Client: A tyrosine on one of the target's helices is ringed by nanobody side chains in my starting complex. The target is an HTH araC/xylS-type domain-containing protein from Gammaproteobacteria.

Target sequence: MSSKLSGVLSEDQVHLEPDLNLLRLAKQVGEPAQYVSQTLSQQLDTNFFDFINRARVEAAKALLTNTVDSVLDIAYATGFNWRSSFYKAFRHYTNQTPSQYRNA

Starting nanobody: QVQLVESGGGLVQAGDSLRLACAASGITSRIKSMGWFRQAPGKEREYIARIKWRDGDTYYADSVKGRYTISRDNAKNTAYLQMNSLKPEDTANYYCAARVPILLGGRLYLKIYWGQGTQVTVSS

Folding the sequences together gives this model.
Amino acid sequence: MSSKLSGVLSEDQVHLEPDLNLLRLAKQVGEPAQYVSQTLSQQLDTNFFDFINRARVEAAKALLTNTVDSVLDIAYATGFNWRSSFYKAFRHYTNQTPSQYRNA
Amino acid sequence: QVQLVESGGGLVQAGDSLRLACAASGITSRIKSMGWFRQAPGKEREYIARIKWRDGDTYYADSVKGRYTISRDNAKNTAYLQMNSLKPEDTANYYCAARVPILLGGRLYLKIYWGQGTQVTVSS
């Protein structure tokens, strides 16, 4: 199960879809939603929100360092619906603003 | 490179409908999805609708669900946003966006392209 979850991030980039939710993730891996949720908590010690947002922030870090795209473009390219939620998640996982990260 | 041109904005009354169009040109075969954002004065840009280019899967934000319909015409490389039952709160600059895959260090990411925006004003 956990390898299927990692696979849909690396192979299908499902975390970049702004409308991703637990049900859509479960459908993509071909498993019941409750089993996916259980695997996240028991095997990966996380939840859906943290699992997806961590992957989104990792994608944003790569775009910040490898492109000249604006912070706003990067937020919307990485699955965030709002600039404010992107900044909150980015700071949560990196302890930096996106601009601080790019300029470091 | 993808270029996006919006059209169809204007001034309407509450309860009216409008249809926005977004024509894509350039390397359009690589478009993964097209969507619409809006930005009201003094507010953040809001993601409101998206259609996946190949399979037609759609998404709508709760603020517009049931009132807006996104569609596509692959032959014309054009996305449409049908906006019904418009309210003054829908007044905003509407931006078309396209998501296109890019490869960085062997991994796929998305790059976003924007249109210029088209103004929709809904008077009470």

Consultant: That is target Y76, met by binder F37, R45, R99 and W114, numbering sequentially along each chain. CDR1 and CDR2 face the target's acidic loop around E17 and D19, while CDR3 covers a largely nonpolar patch. Every structure and binding outcome here is computed, with nothing measured.

Client: Can the L110T/I112A mutant out-bind the starting design?

Consultant: No, it is predicted to fall short. In CDR3, L110 rests against target L16, which threonine only grazes. Shortening I112 moves its contact from target D73 to A77. Lost nonpolar surface is a plausible cost at either position.

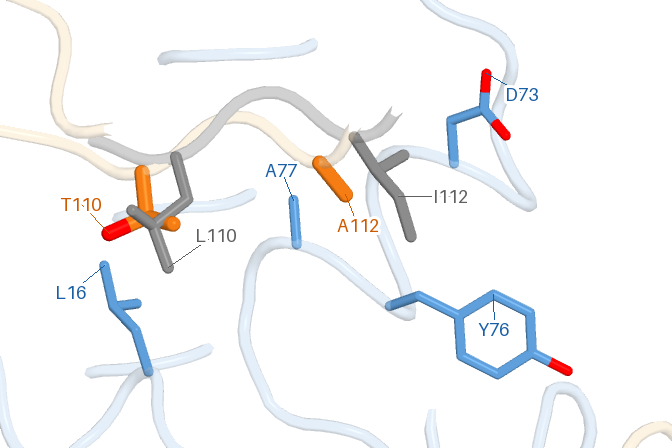
L110T/I112A near target L16, D73 and A77, with old side chains gray, new ones orange and target residues blue. Here and below, any dashes link polar atoms that lie close in one sampled model; a bond that most other predictions lack is treated as absent in the text.

Client: Would the nanobody bind better or worse after Y59H/L110G?

Consultant: Far worse, by prediction. The substitutions remove CDR2's tyrosine from target D19 and the leucine from target L16. The mutant finds no reliable pose, so its contacts cannot be read.

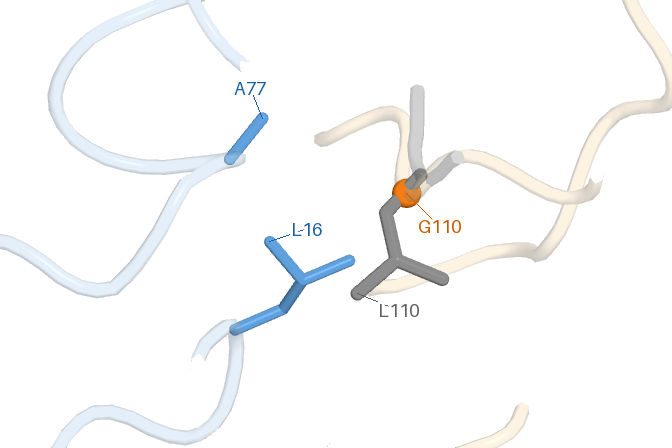
L110G near target L16 and A77.

Client: What would you expect L104I to do to binding?

Consultant: Probably strengthen it, making this the current lead. Both CDR3 side chains lie against target N66. Isoleucine's branching may fit more snugly, but the contacts don't explain the gain.

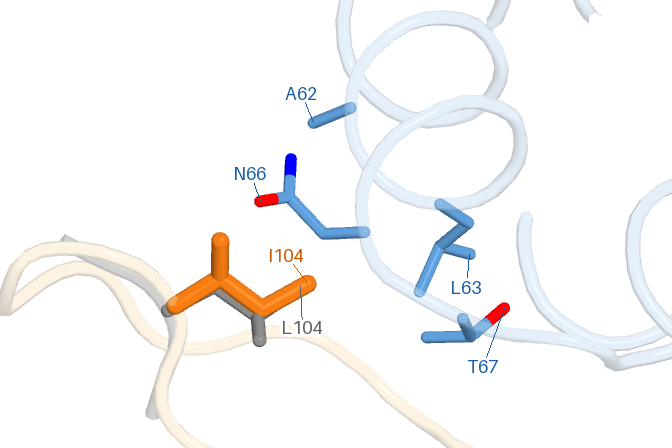
L104I near target L63 and N66.

Client: What's the verdict on L108R?

Consultant: Favourable: predicted binding improves, and it joins L104I in the current lead. This CDR3 leucine leans on target Q13, whereas arginine just brushes target E11 and Q13. A positive charge may suit that acidic neighbourhood.

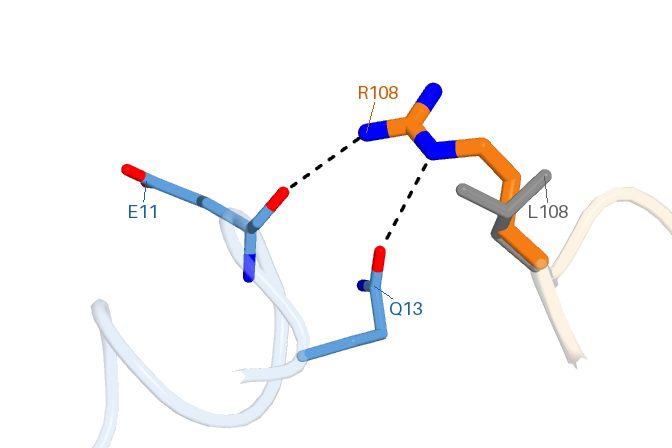
L108R near target E11 and Q13.

Client: Can R107I out-bind the current lead?

Consultant: No, it falls far short in the prediction. The CDR3 arginine hardly reaches target S10, while isoleucine settles against target A62 and N66. Binder I104 loses N66 and binder Y109 loses target A59, suggesting that the new contact displaces its neighbours.

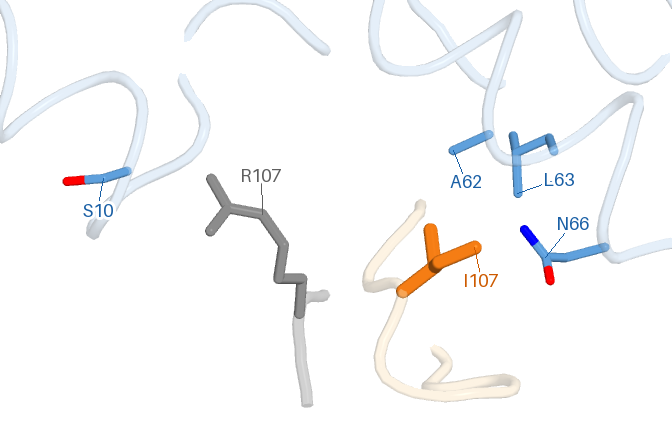
R107I near target S10, A62 and N66.

Client: Better or worse after K32H/K111S?

Consultant: Worse, the prediction says. CDR1's K32 forms a salt bridge with target E17, and CDR3's K111 one with target D69. Both become hydrogen bonds, presumably with less electrostatic attraction, though their separate costs are unknown.

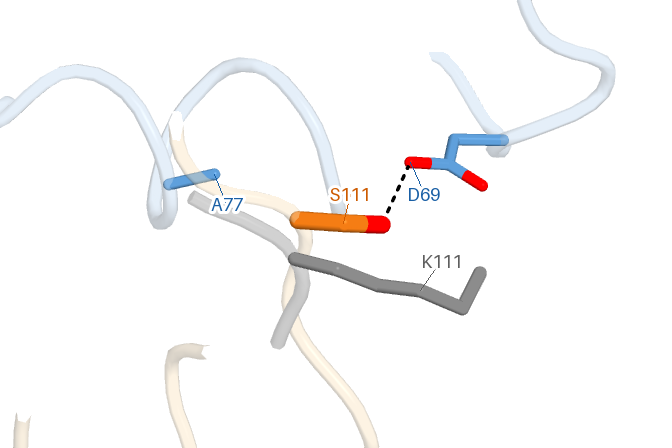
K111S near target D69 and A77.

Client: What should I expect from R99I/Y109V?

Consultant: Probably much weaker binding. CDR3's R99 hydrogen-bonds to the backbone of target L16 and Y76 and lies against P18; isoleucine makes no lasting contact. Binder Y109 spans target A59, A62 and L63, but valine reaches only L63. Either loss could matter.

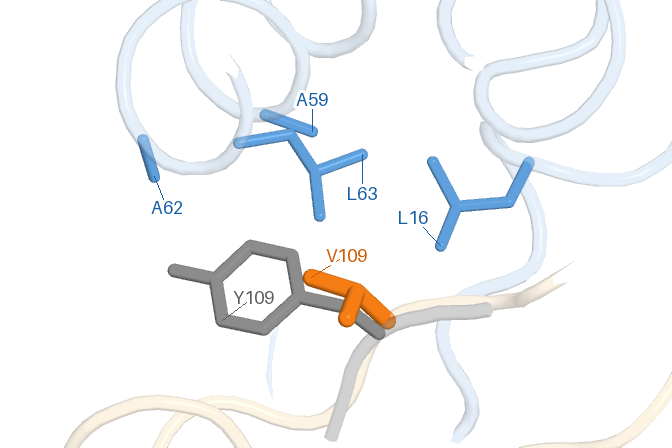
Y109V near target A59, A62 and L63.

Client: Your verdict on R50H/Y59H?

Consultant: Neutral: predicted binding is about the same, so neither is kept. CDR2's R50 gives up salt bridges to target E17 and D19, but histidine nestles against P18 and D19 and hydrogen-bonds to D19, perhaps compensating. Binder H59 keeps the tyrosine's D19 contact. Its tolerance here points toward L110G as the trouble in Y59H/L110G.

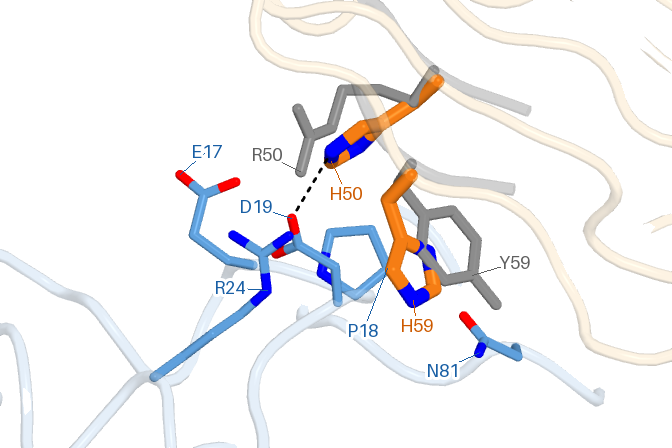
R50H/Y59H near target E17, P18 and D19.

Client: Can R50G/I104H beat the current lead?

Consultant: No, it is predicted to trail badly. Glycine loses the arginine's salt bridges to target E17 and D19 and offers nothing in return. Binder H104 stays against target N66 and adds a hydrogen bond to its backbone. The emptied position 50 is a suspect, but isn't isolated.

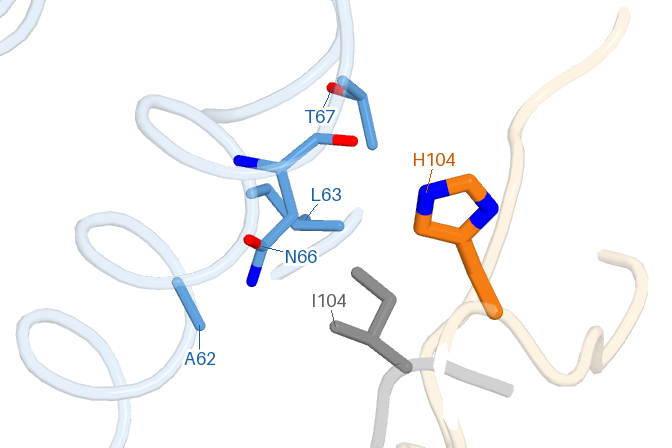
I104H near target L63 and N66.

Client: Would binding be better or worse with I104G/L110N?

Consultant: Much worse, as modelled. Glycine leaves target N66 and only skims L63 and T67, while polar asparagine scarcely meets target L16. Binder R45, R50 and R99 also lose polar contacts, so removing two hydrophobic side chains seems to unsettle the wider interface.

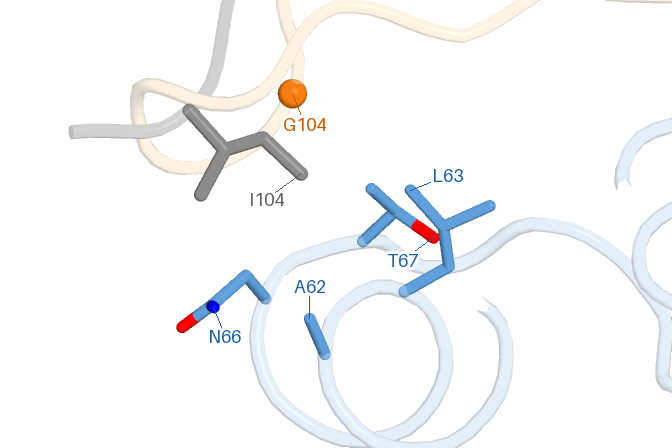
I104G near target L63, N66 and T67.

Client: What do you expect R108Y to do?

Consultant: Probably weaken binding. Arginine lightly touches target E11 and Q13, and tyrosine retains only a faint Q13 contact. With leucine also behind arginine here, charge looks more useful than bulk.

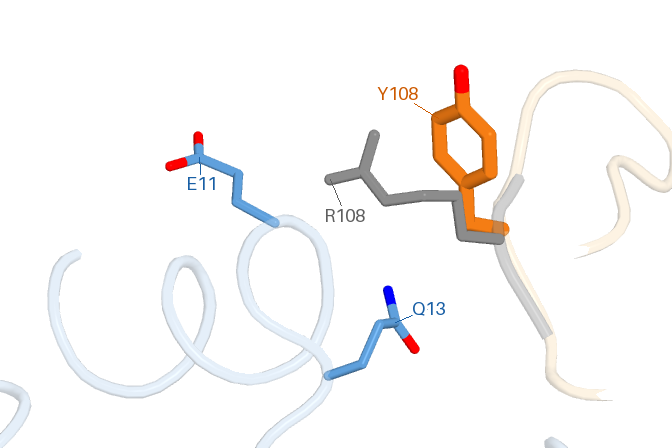
R108Y near target E11 and Q13.

Client: What's the verdict on S29D/I112L?

Consultant: Unfavourable, with weaker predicted binding. CDR1 position 29 stays clear of the target either way. Leucine at 112 trades target D73 for Y76 and A77. That shift may hurt, as may extra negative charge facing an acidic site.

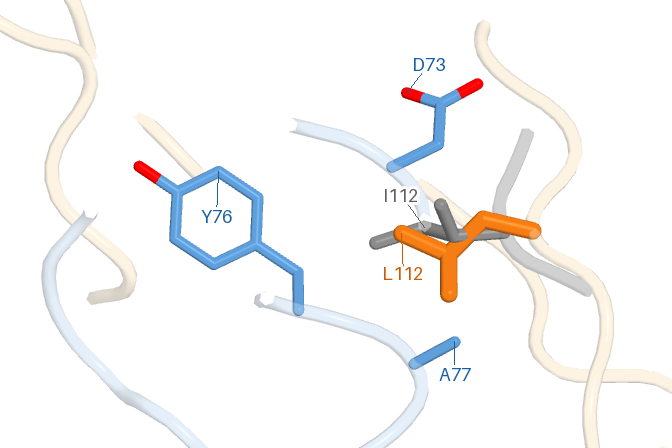
I112L near target D73, Y76 and A77.

Client: Can K32F/K52Y out-bind the current lead?

Consultant: Yes, by a large predicted margin, and both are carried forward. F32 exchanges the salt bridge with target E17 for packing against Q13 and E17. In CDR2, K52 hardly reaches E17, whereas tyrosine lies along target E17 and D19 and hydrogen-bonds to D19. Binder R54 takes over the E17 salt bridge. The rings apparently add surface contact while that charge stays paired, though the credit belongs to the two together.

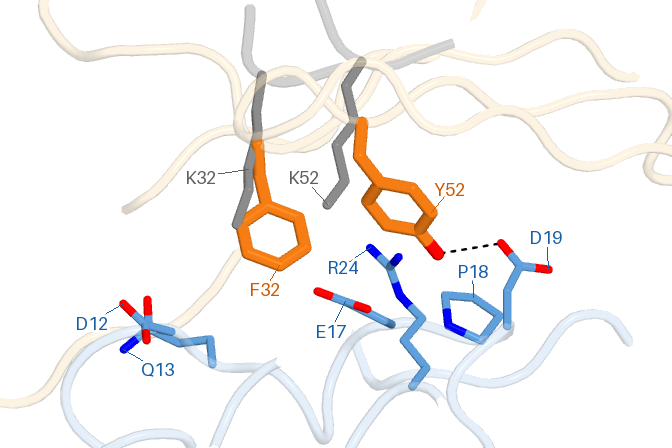
K32F/K52Y near target Q13, E17 and D19.

Client: Better or worse after L110W?

Consultant: Far worse, by prediction. Tryptophan meets target L16 as leucine does, but binder F32 loses target Q13, and binder R99 and R108 lose hydrogen bonds to the backbone of target L16 and E11. The larger ring may push the surfaces apart.

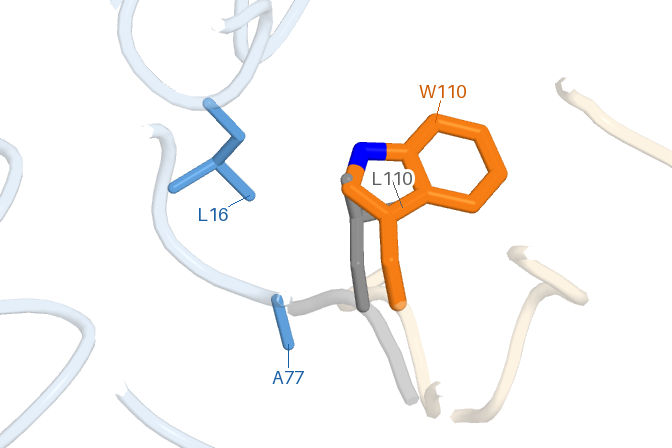
L110W near target L16 and A77.

Client: What would L110F do?

Consultant: Probably weaken binding. Phenylalanine keeps target L16 and adds A77, yet binder F32 loses target Q13, and binder Y52 and R54 lose their hold on target E17. Extra contact here seems to cost fit along the acidic loop.

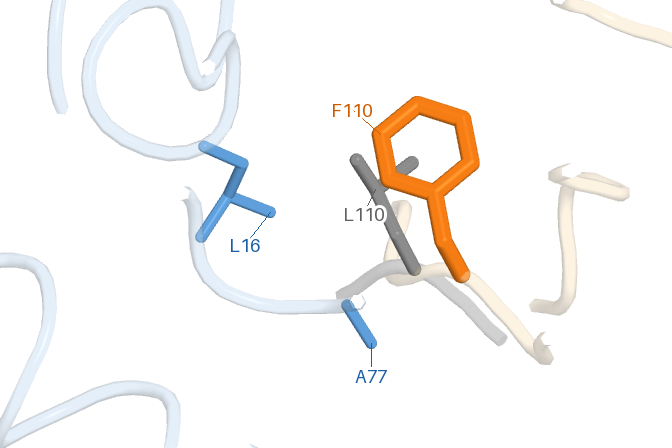
L110F near target L16 and A77.

Client: And the verdict on F32L?

Consultant: Strongly unfavourable for predicted binding. Phenylalanine covers target Q13 and E17, while leucine only grazes E17, and binder R54 loses its salt bridge there. Hydrophobicity alone appears insufficient; the broad, flat ring probably matters.

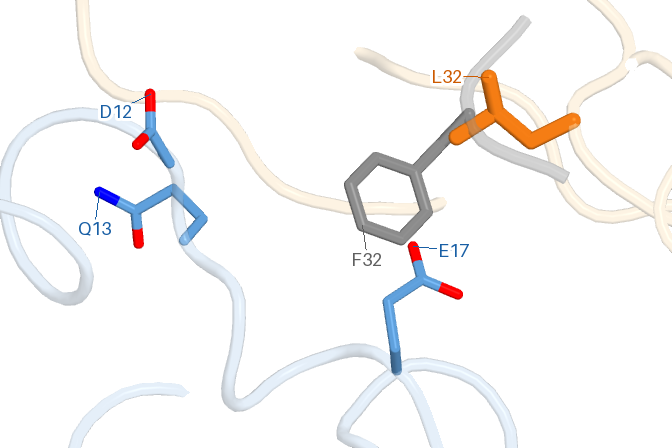
F32L near target Q13 and E17.

Client: Can L110P beat the current lead?

Consultant: No, it is predicted to fall far short. Proline keeps target L16 and adds A77, but binder F32 loses target E17 and binder R108 its packing on target Q13. Proline's constrained backbone may reshape CDR3.

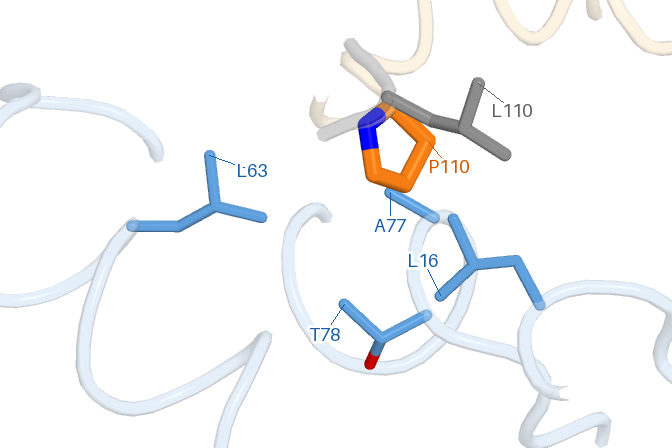
L110P near target L16 and A77.

Client: Would binding be better or worse after Y52L?

Consultant: Worse, as modelled. Leucine still meets target E17 but loses both the packing and the hydrogen bond to target D19, which suggests that tyrosine's reach and hydroxyl are useful.

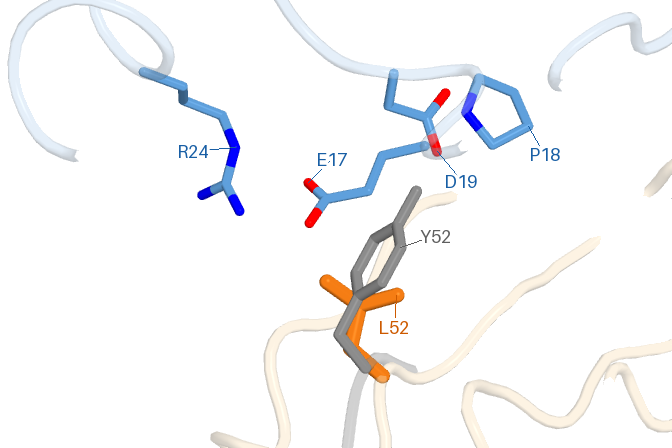
Y52L near target E17 and D19.

Client: Which design is best overall?

Consultant: The K32F/K52Y/L104I/L108R mutant, predicted to bind far better than the start, with a confidently modelled interface.

Final sequence: QVQLVESGGGLVQAGDSLRLACAASGITSRIFSMGWFRQAPGKEREYIARIYWRDGDTYYADSVKGRYTISRDNAKNTAYLQMNSLKPEDTANYYCAARVPILIGGRRYLKIYWGQGTQVTVSS

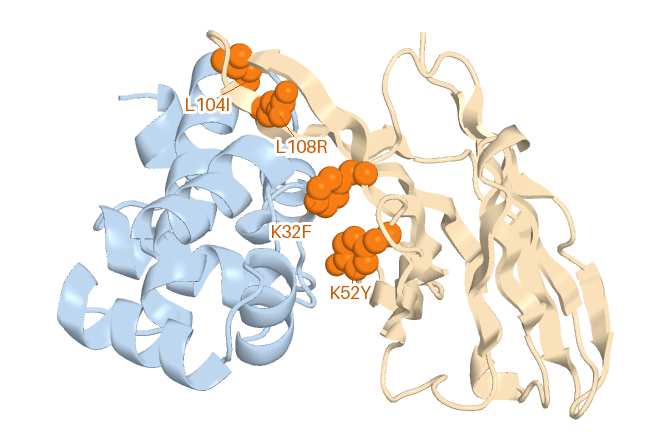
The final complex, with the target pale blue, the binder pale orange and side chains that differ from the start as orange spheres.

Client: So what does this target want from a binder?

Consultant: Along the target's Q13 to D19 stretch, the predictions favor aromatic rings backed by polar contacts: binder F32 over Q13 and E17, Y52 bonding to D19, and R54 pairing with E17. Binder position 50 seems to accept arginine or histidine, and 108 prefers arginine near target E11.

On the nonpolar patch, they favor a close fit: binder L110 against target L16, I104 against N66, and Y109 across A59, A62 and L63. The best design also keeps binder R99 on the target backbone, K111 paired with target D69, and F37, I112 and W114 around target Y76, though none of these is varied alone.

They disfavor leucine in place of the rings at 32 and 52, isoleucine at 107, and shrinking the CDR3 side chains that meet the target. Above all, they favor keeping leucine at binder position 110, since every mutant with something smaller, more polar, bulkier or more rigid there is predicted to bind less well.